The surface this nanobody covers on its target, a bacterial ferredoxin, is mostly β-strand. It centers on a pair of strands near the N-terminus and the loop joining them, with a helix to one side and more strands, carrying charged side chains, to the other. Every structure and binding effect described here comes from computation, and none has been measured.

The target sequence: MPKLNFATSGKVLEVPENSNILRMSLRFDGELPNRCGGGVCGSCVCKIEEGTVDHIKVQERRKLGEEWLSKGYRLGCQAFINDEDVTISWNEEVTEEVKKRKLDHPKKKVTTTP

The starting nanobody: DVQLVESGGGLVQPGGSLRLSCAASGDISSFYAMGWYRQAPGKQRELVATIFDNGRLLYADSVKGRFTISRDNAKNTVYLQMNSLRPEDTAVYYCNAVDTSYGIRGYTYWGQGTLVTVSS

A model of the two together, with the target as the first chain:
Amino acid sequence: MPKLNFATSGKVLEVPENSNILRMSLRFDGELPNRCGGGVCGSCVCKIEEGTVDHIKVQERRKLGEEWLSKGYRLGCQAFINDEDVTISWNEEVTEEVKKRKLDHPKKKVTTTP
Amino acid sequence: DVQLVESGGGLVQPGGSLRLSCAASGDISSFYAMGWYRQAPGKQRELVATIFDNGRLLYADSVKGRFTISRDNAKNTVYLQMNSLRPEDTAVYYCNAVDTSYGIRGYTYWGQGTLVTVSS
């Protein structure tokens, strides 16, 4: 079973493949900050320090934007581990900046389809 | 039961260096990870550096290139070499160690902390 390392709290868990990062934190007291669980508030933002996680979700593109995604940040409520060990970290300053960030809204287009 | 004791903190001018030591009461070669954390007044504890059992290293972005974590298994000690210190590095520094041999949940040991003050 892969290990999920909540490096900021210093806690490490063996977890099933395809486990959600925030759900594991809540279940095993990983201490990842959180609020909404739905990819809107940004409280669960974390940096993927080691390992790989699944694909970036629409909610993450909206809340984190390219600014944070390009630096390796994900929302813990939206990210799932694969089959390898993952290490994540977080800090208060980044979390507060992400929480303040306005959602990126895709431009609405009136599409006239033939 | 493992005990961790930090030492090497003190007062230093900006641009200076300090070396922190974390002495363990037991064999450190079996831990999954050992690390350094810091907590400044009014702030949450944050990760500074981690050394894993496979030798990989992890650093917070704020300290990359300035701090170096290392271990000496024969002395059961982990070090943090801190160079180019800045006033924002002022904090109590804590050592920890994570043992994952007990099943799903790892067990984490914490030291008492050592104060680092960077001030002109």
């Amino acid at each position: 079973m892969p290990k999920l390392n909540f490096a900021t709290s210093g806690k490490v868990l063996e977890v099933p493949e395809n486990s959600n990062i925030l759900r594991m934190s809540l279940r095993f007291d990983g201490e990842l900050p959180n609020r909404c669980g739905g990819g809107v508030c940004g409280s669960c933002v974390c940096k993927i320090e080691e390992g790989t996680v699944d694909h970036i979700k629409v909610q993450e593109r909206r809340k984190l934007g390219e600014e944070w995604l390009s630096k390796g940040y994900r929302l813990g409520c939206q990210a799932f581990i694969n089959d390898e060990d993952v290490t994540i970290s977080w800090n208060e300053e980044v979390t507060e900046e992400v929480k303040k960030r306005k959602l990126d809204h895709p431009k609405k287009k009136v599409t006239t389809t033939p | 039961d493992v005990q961790l004791v930090e030492s090497g903190g003190g007062l230093v001018q900006p641009g200076g260096s300090l070396r922190l030591s974390c002495a363990a009461s037991g064999d450190i070669s079996s831990f999954y990870a050992m690390g350094w954390y810091r907590q400044a007044p009014g702030k949450q504890r944050e990760l500074v550096a981690t050394i894993f059992d496979n030798g990989r290293l992890l650093y917070a972005d704020s300290v990359k290139g300035r701090f170096t974590i290392s271990r000496d298994n024969a002395k059961n000690t982990v070090y943090l070499q801190m160079n180019s210190l800045r006033p924002e590095d002022t904090a109590v520094y804590y050592c920890n160690a994570v043992d994952t041999s007990y099943g799903i949940r790892g067990y984490t040991y914490w030291g008492q902390g050592t104060l680092v003050t960077v001030s002109s």

Residues are numbered sequentially along each chain, with no antibody numbering scheme. In the starting model, the binder's CDR3 loop runs alongside a target strand, where I104 and G106 form backbone-to-backbone hydrogen bonds with the target's E14 and V12. The binder's Y32, V98 and T100 gather around the V12 side chain, while CDR2 reaches the target's acidic E49 and E50. All substitutions are in the binder, and each mutant is built on the running best, the top design up to that point.

The Y107→I mutant's predicted affinity rises above that of the starting design. Position 107 lies in CDR3, and neither residue keeps a steady contact with the target, so the contacts don't explain the gain. Isoleucine favors an extended backbone and may help shape the neighboring stretch of loop. This mutant becomes the running best.

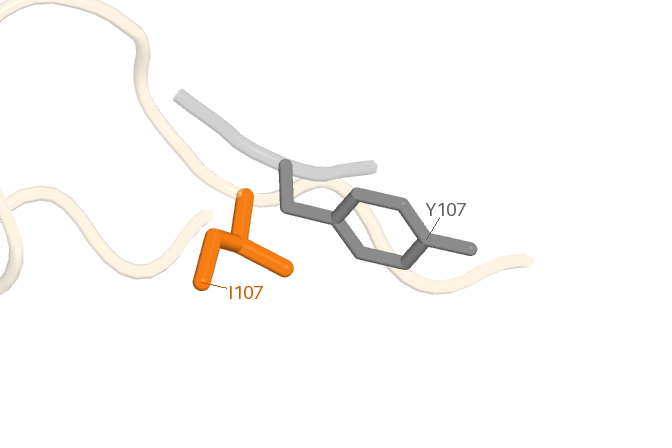
Y107→I, with no target residue near enough to draw; close-ups show the old side chain in gray, the new one in orange and target residues in blue. Throughout, dashed lines are the polar contacts of just the one model drawn; the discussion ignores those that don't recur across predictions.

Introduced into the running best, Y32→V, L58→I and G106→A produce a large predicted loss in binding. Beforehand, Y32 in CDR1 rests against the target's K3, N5 and V12, L58 in CDR2 meets E49, and G106 pairs with the V12 backbone. The mutant cannot be placed reliably on the target, so its contacts are unknown and no one substitution can be blamed.

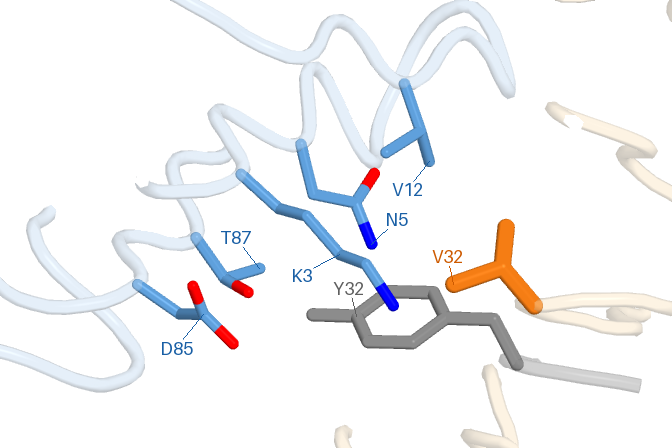
Y32→V beside the target's K3, N5, V12, D85 and T87.

Once T108→N is in the sequence, affinity is expected to be lower. Both threonine and asparagine at this CDR3 position hydrogen-bond to the backbone of the target's G10. With that bond preserved, the contacts offer no reason for the drop. The running best keeps its threonine.

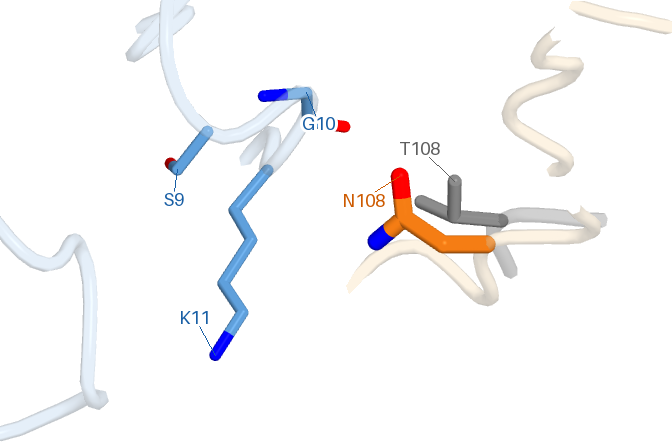
T108→N next to the target's S9, G10 and K11.

The binder bearing G103→M is predicted to stick to the target less well than the running best. The glycine, in CDR3, only grazes the target's E14, and methionine finds no lasting partner. Glycine can adopt backbone angles that other residues resist, which may matter just before I104 pairs with the target strand.

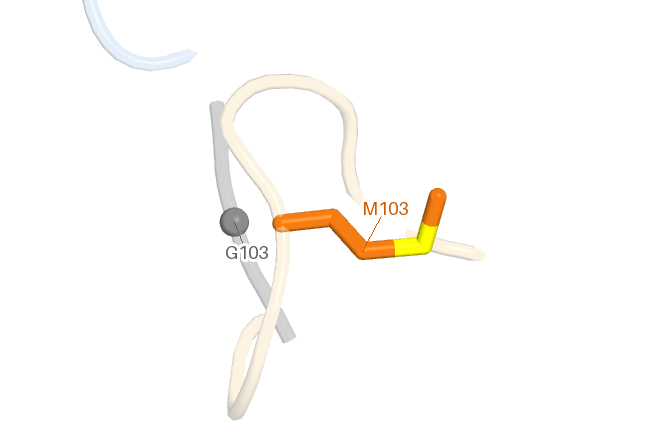
G103→M, with no target residue close enough to appear.

With Y32→H, F52→P, R56→I and G106→A installed, the binder is modelled as far inferior, and its position on the target becomes uncertain. In the running best, CDR2's F52 leans on the target's T87 and R56 forms a salt bridge with E50. Isoleucine cannot supply that charge, and proline restricts the backbone. Y32 and G106 change too, altering both sides of the interface at once.

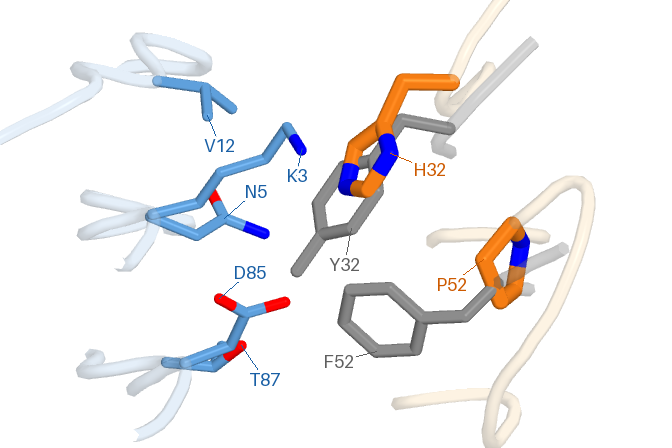
Y32→H and F52→P near the target's K3, N5, V12, D85 and T87.

The affinity of the Y32→N, R56→T, T100→S and R105→L mutant probably sinks far below the running best. No dependable pose emerges. Each replacement is smaller than the original, including T100, which sits against the target's K3 and V12, and R105, which lies on L13 and F28. Lost packing is a plausible cause, as is the removal of the charge facing the target's E50.

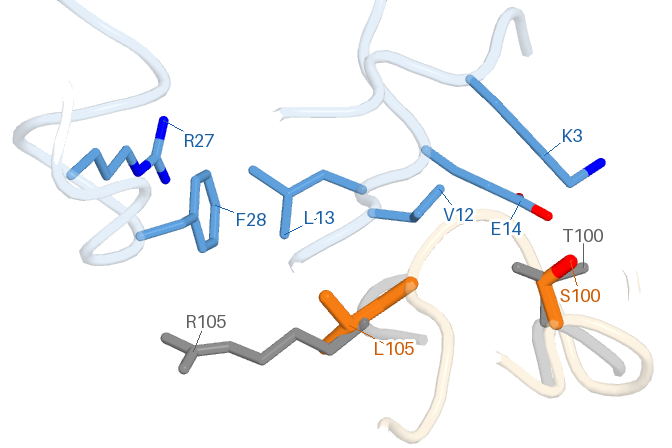
R105→L and T100→S laid onto the earlier design's pose, with the target's K3, V12, L13, E14, R27 and F28.

Added to the running best, F52→T, R105→E and G106→R cause a steep fall in computed binding, leaving no convincing model of the complex. Threonine offers less surface than the ring that met the target's T87, and glutamate reverses the charge beside L13 and F28. Arginine puts a long side chain where the binder's backbone approaches V12. Any of these could be costly.

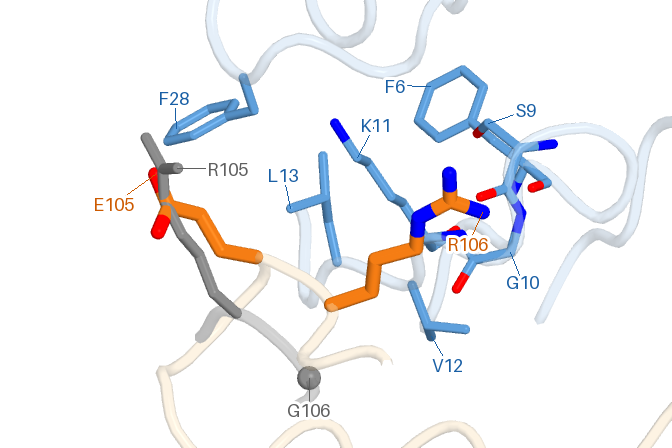
G106→R and R105→E laid onto the earlier design's pose, among the target's G10, K11, V12, L13 and F28.

Once T100→Q is in place, predicted affinity is much lower. This substitution alone is enough to leave the binding pose unresolved. Threonine is compact and branched, with a methyl group suited to the target's V12 and the hydrocarbon stem of K3. The longer glutamine probably fits that spot poorly, suggesting that shape matters here.

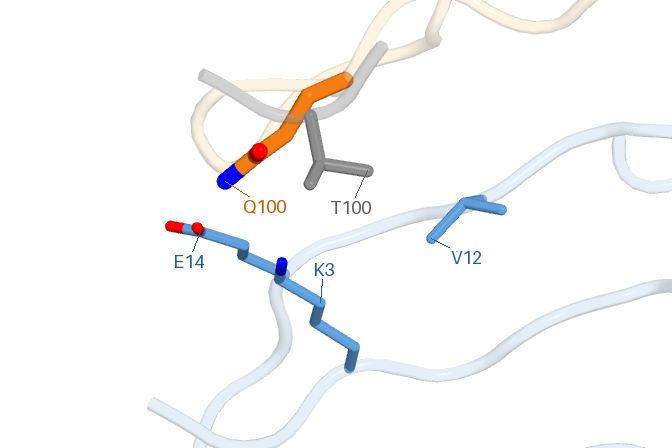
T100→Q by the target's K3, V12 and E14.

The binder carrying F52→L, L58→A and G103→A is expected to hold the target far more weakly than the running best. The model settles on no trustworthy arrangement. Alanine trims away most of the leucine that rested on the target's E49, and the glycine near E14 is replaced again. The effect of leucine at 52, where phenylalanine met T87, cannot be separated from the others.

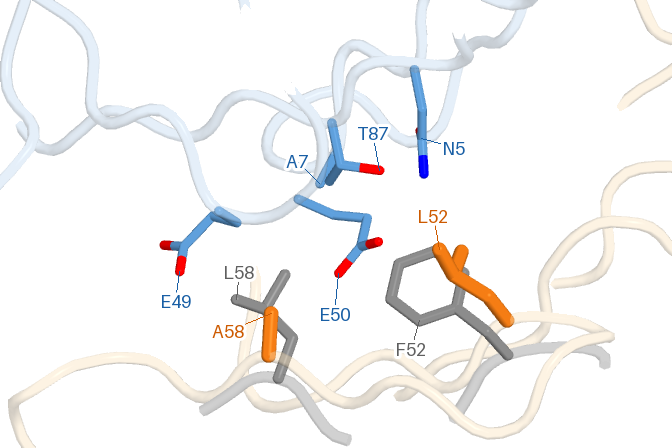
L58→A and F52→L with the target's N5, A7, E49, E50 and T87.

With L58→H, N96→T, R105→I and G106→Y installed, the binder is predicted to be much poorer, and where it would sit is unclear. CDR3's N96 had only brushed the target's G10, whereas the other positions made firmer contacts with E49, L13, F28 and V12. A tyrosine ring at 106 could crowd the backbone pairing, though this mutant does not test that separately.

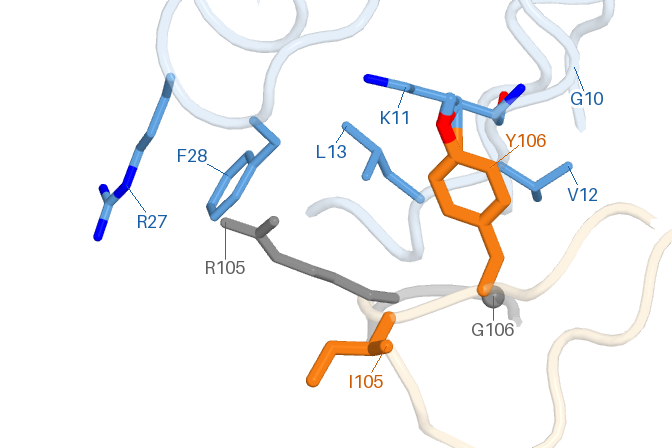
G106→Y and R105→I near the target's G10, K11, V12, L13, R27 and F28.

The Y32→F, T100→V, G106→V and T108→S mutant's affinity probably drops well below the running best. Most of these changes look mild: positions 32 and 100 each lose a hydroxyl beside the target's K3 and V12, and 108 loses a methyl near G10. Yet no credible pose survives. Either those small groups matter, or the branched valine at 106 disturbs the strand pairing, or several effects add up.

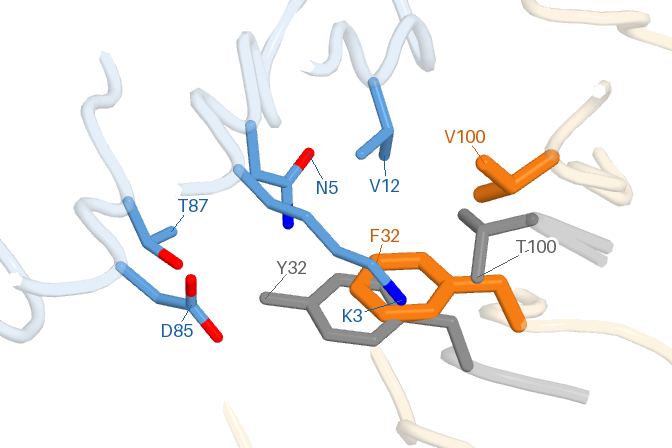
Y32→F and T100→V beside the target's K3, N5, V12, D85 and T87.

Brought into the running best, F52→H, V98→W and I104→Y produce a major loss in predicted binding. The complex cannot be modelled with any assurance. CDR3's V98 had nestled against the target's V12, and tryptophan may be too large for a spot shared with Y32 and T100. The other substitutions alter the residue facing the target's T87 and the one whose backbone bonds to E14.

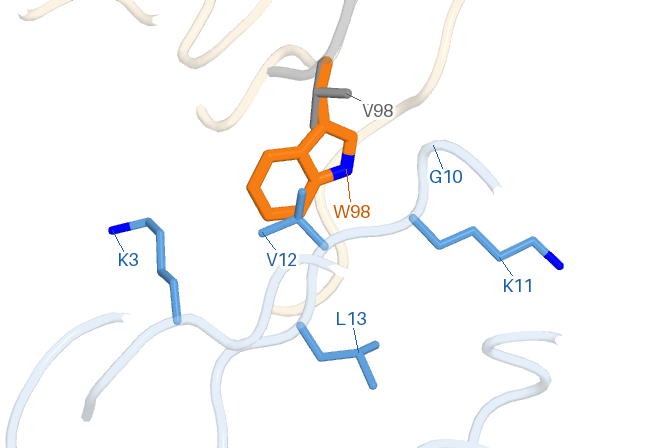
V98→W laid onto the earlier design's pose, with the target's K3, G10, K11, V12 and L13.

Once Y32→Q, L58→N, T100→K and G106→S are in the sequence, affinity is expected to be far lower, and the pose is again in doubt. Polar amides replace the ring over the target's V12 and the leucine against E49. Lysine at 100 also brings a positive charge toward the target's K3, which could be repulsive. The running best still differs from the start only by Y107→I.

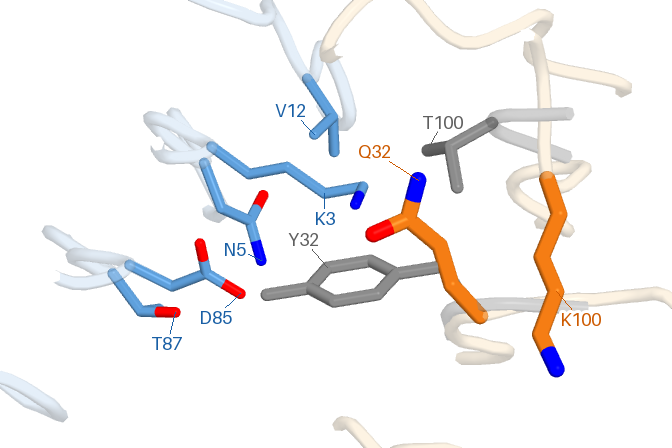
Y32→Q and T100→K laid onto the earlier design's pose, near the target's K3, N5, V12, D85 and T87.

The binder bearing F52→L, N54→R, R105→M and T108→N is predicted to stick to the target better than the running best. L52 keeps the contact with the target's T87, N108 keeps the bond to G10, and position 54 in CDR2 has no steady partner before or after. M105 lies on the target's F28, though it gives up arginine's contact with L13. An uncharged, flexible side chain plausibly suits that greasy patch, but the credit belongs to the group.

The gain comes even though the binder's D53 moves near the like-charged D85 of the target, and even though T108→N lowered predicted affinity alone. All four substitutions are carried forward.

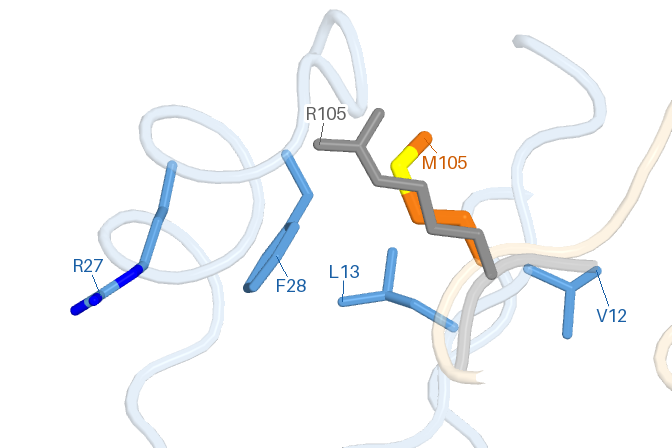
R105→M by the target's V12, L13, R27 and F28.

With R56→S, V98→P and G103→I installed, the binder proves far inferior in the prediction. Locally, little looks amiss: S56 hydrogen-bonds to the target's E50, which R56 by now only skims, P98 still meets V12, and I103 grazes E14. The like-charge pairings of the binder's D53 and K64 with the target's D85 and K47 even disappear. However, I104 loses its backbone bond to E14, so the new CDR3 residues may be distorting the strand pairing.

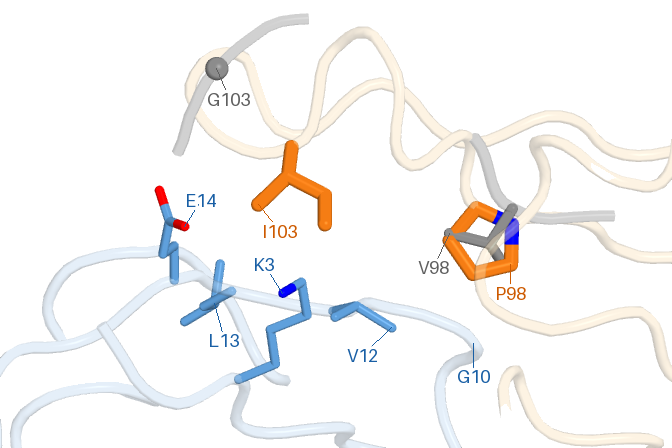
V98→P and G103→I with the target's K3, G10, V12, L13 and E14.

The S30→R, A33→V and L57→P mutant's affinity probably climbs above the running best. Position 30 in CDR1 and position 57 in CDR2 make no steady target contact in either form, while V33 newly brushes the target's N5 and V12. The larger change is next door, where Y32 leaves N5 to rest against the target's D85 and hydrogen-bond to it. The binder's D53 no longer crowds D85, and N108 loses its bond to G10.

Trading a like-charged neighbor for a hydrogen-bond partner at D85 could explain the gain, though which substitution drives it is unknown. All three join the running best.

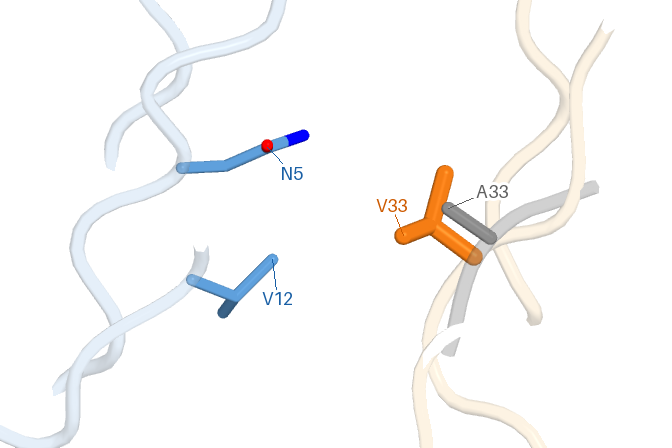
A33→V next to the target's N5 and V12.

Introduced into the running best, T100→S, M105→L and N108→T produce a large loss in computed binding. Serine still reaches the target's K3 but lets go of V12. M105 by now spans the target's L13 and F28, and leucine retains only L13. At 108, light contact with G10 and K11 shrinks to G10 alone. The thinner cover over V12 and F28 is a likely cause.

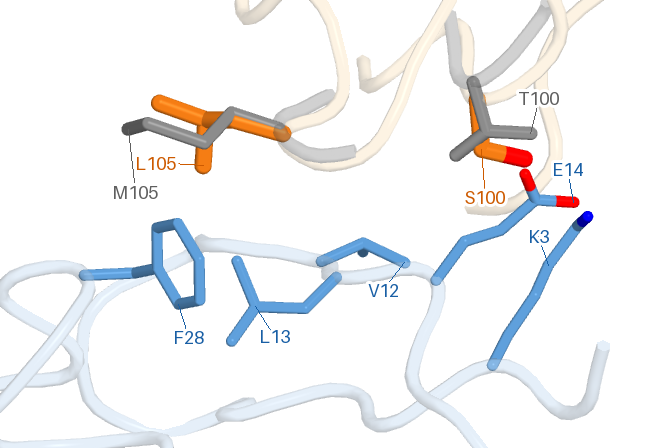
T100→S and M105→L among the target's K3, V12, L13, E14 and F28.

Once Y32→I is in the sequence, predicted affinity is much lower. Isoleucine still sits against the target's K3 and V12, but it loses both the packing and the hydrogen bond with D85. The binder's T100 also shifts from K3 toward E14. Hydrophobic contact alone seems insufficient here, and tyrosine probably works by combining a long, flat ring with a hydroxyl at its tip.

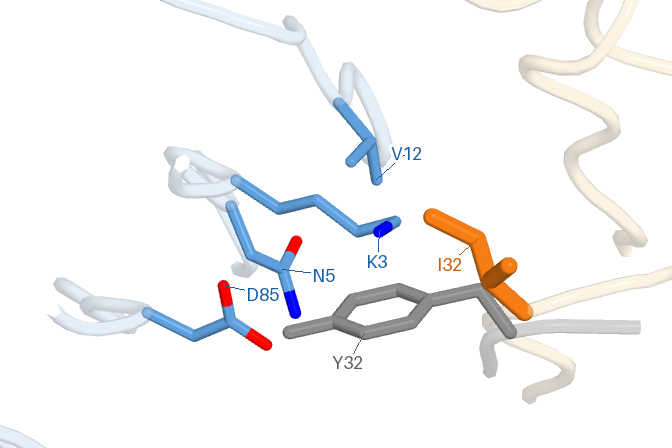
Y32→I beside the target's K3, N5, V12 and D85.

The binder with V33→Y, R54→Y, T100→Y and M105→Y is expected to grip the target far less well than the running best, and no reliable pose is found. Position 54 had no steady contact, but the other rings replace slimmer side chains at the target's N5, V12, K3, L13 and F28. Crowding is a reasonable guess, and the running best stays as it is.

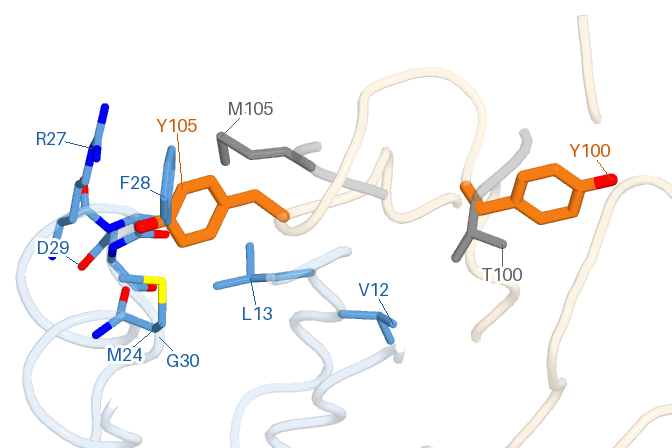
T100→Y and M105→Y laid onto the earlier design's pose, with the target's V12, L13, M24, R27 and F28.

The best design overall combines Y107→I with F52→L, N54→R, R105→M and T108→N, plus S30→R, A33→V and L57→P. It is predicted to bind far better than the starting nanobody, and its interface is modelled with confidence.

The final sequence: DVQLVESGGGLVQPGGSLRLSCAASGDISRFYVMGWYRQAPGKQRELVATILDRGRPLYADSVKGRFTISRDNAKNTVYLQMNSLRPEDTAVYYCNAVDTSYGIMGINYWGQGTLVTVSS

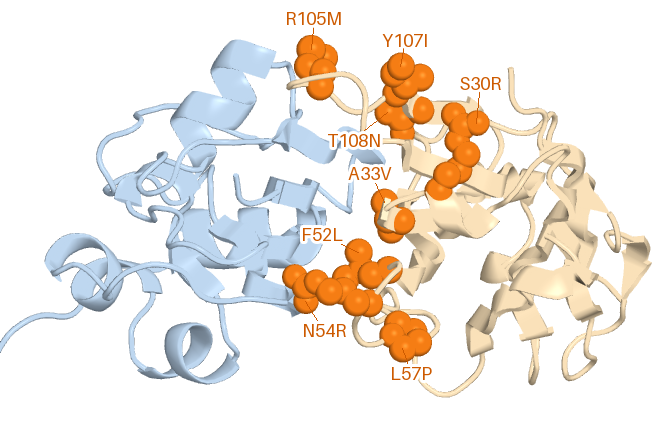
The whole final complex, with the target in pale blue, the binder in pale orange and side chains that differ from the start as orange spheres.

For this target, the predictions favor a CDR3 that pairs along the exposed strand, with the binder's I104 and G106 bonding to the backbones of E14 and V12. Around the target's V12 and K3, they favor compact, branched V98 and T100 together with Y32, which also reaches the target's D85. Y32 and T100 have the clearest support, since replacing either alone brings a large predicted loss. The target's L13 and F28 appear to suit a long, flexible, nonpolar M105, with I104 also covering F28.

At the edges, the binder's L58 rests on the target's E49, while framework residues Y37 and L47 hold the region from A7 to G10, with Y37 bonding to the A7 backbone. Isoleucine is favored over tyrosine at binder position 107 despite making no steady contact.

The predictions argue against bulkier or smaller side chains at 100, against losing the tyrosine at 32, and against replacing G103. Keeping G106 also looks prudent: every mutant that changes it fares far worse in the models, although each carries other substitutions too.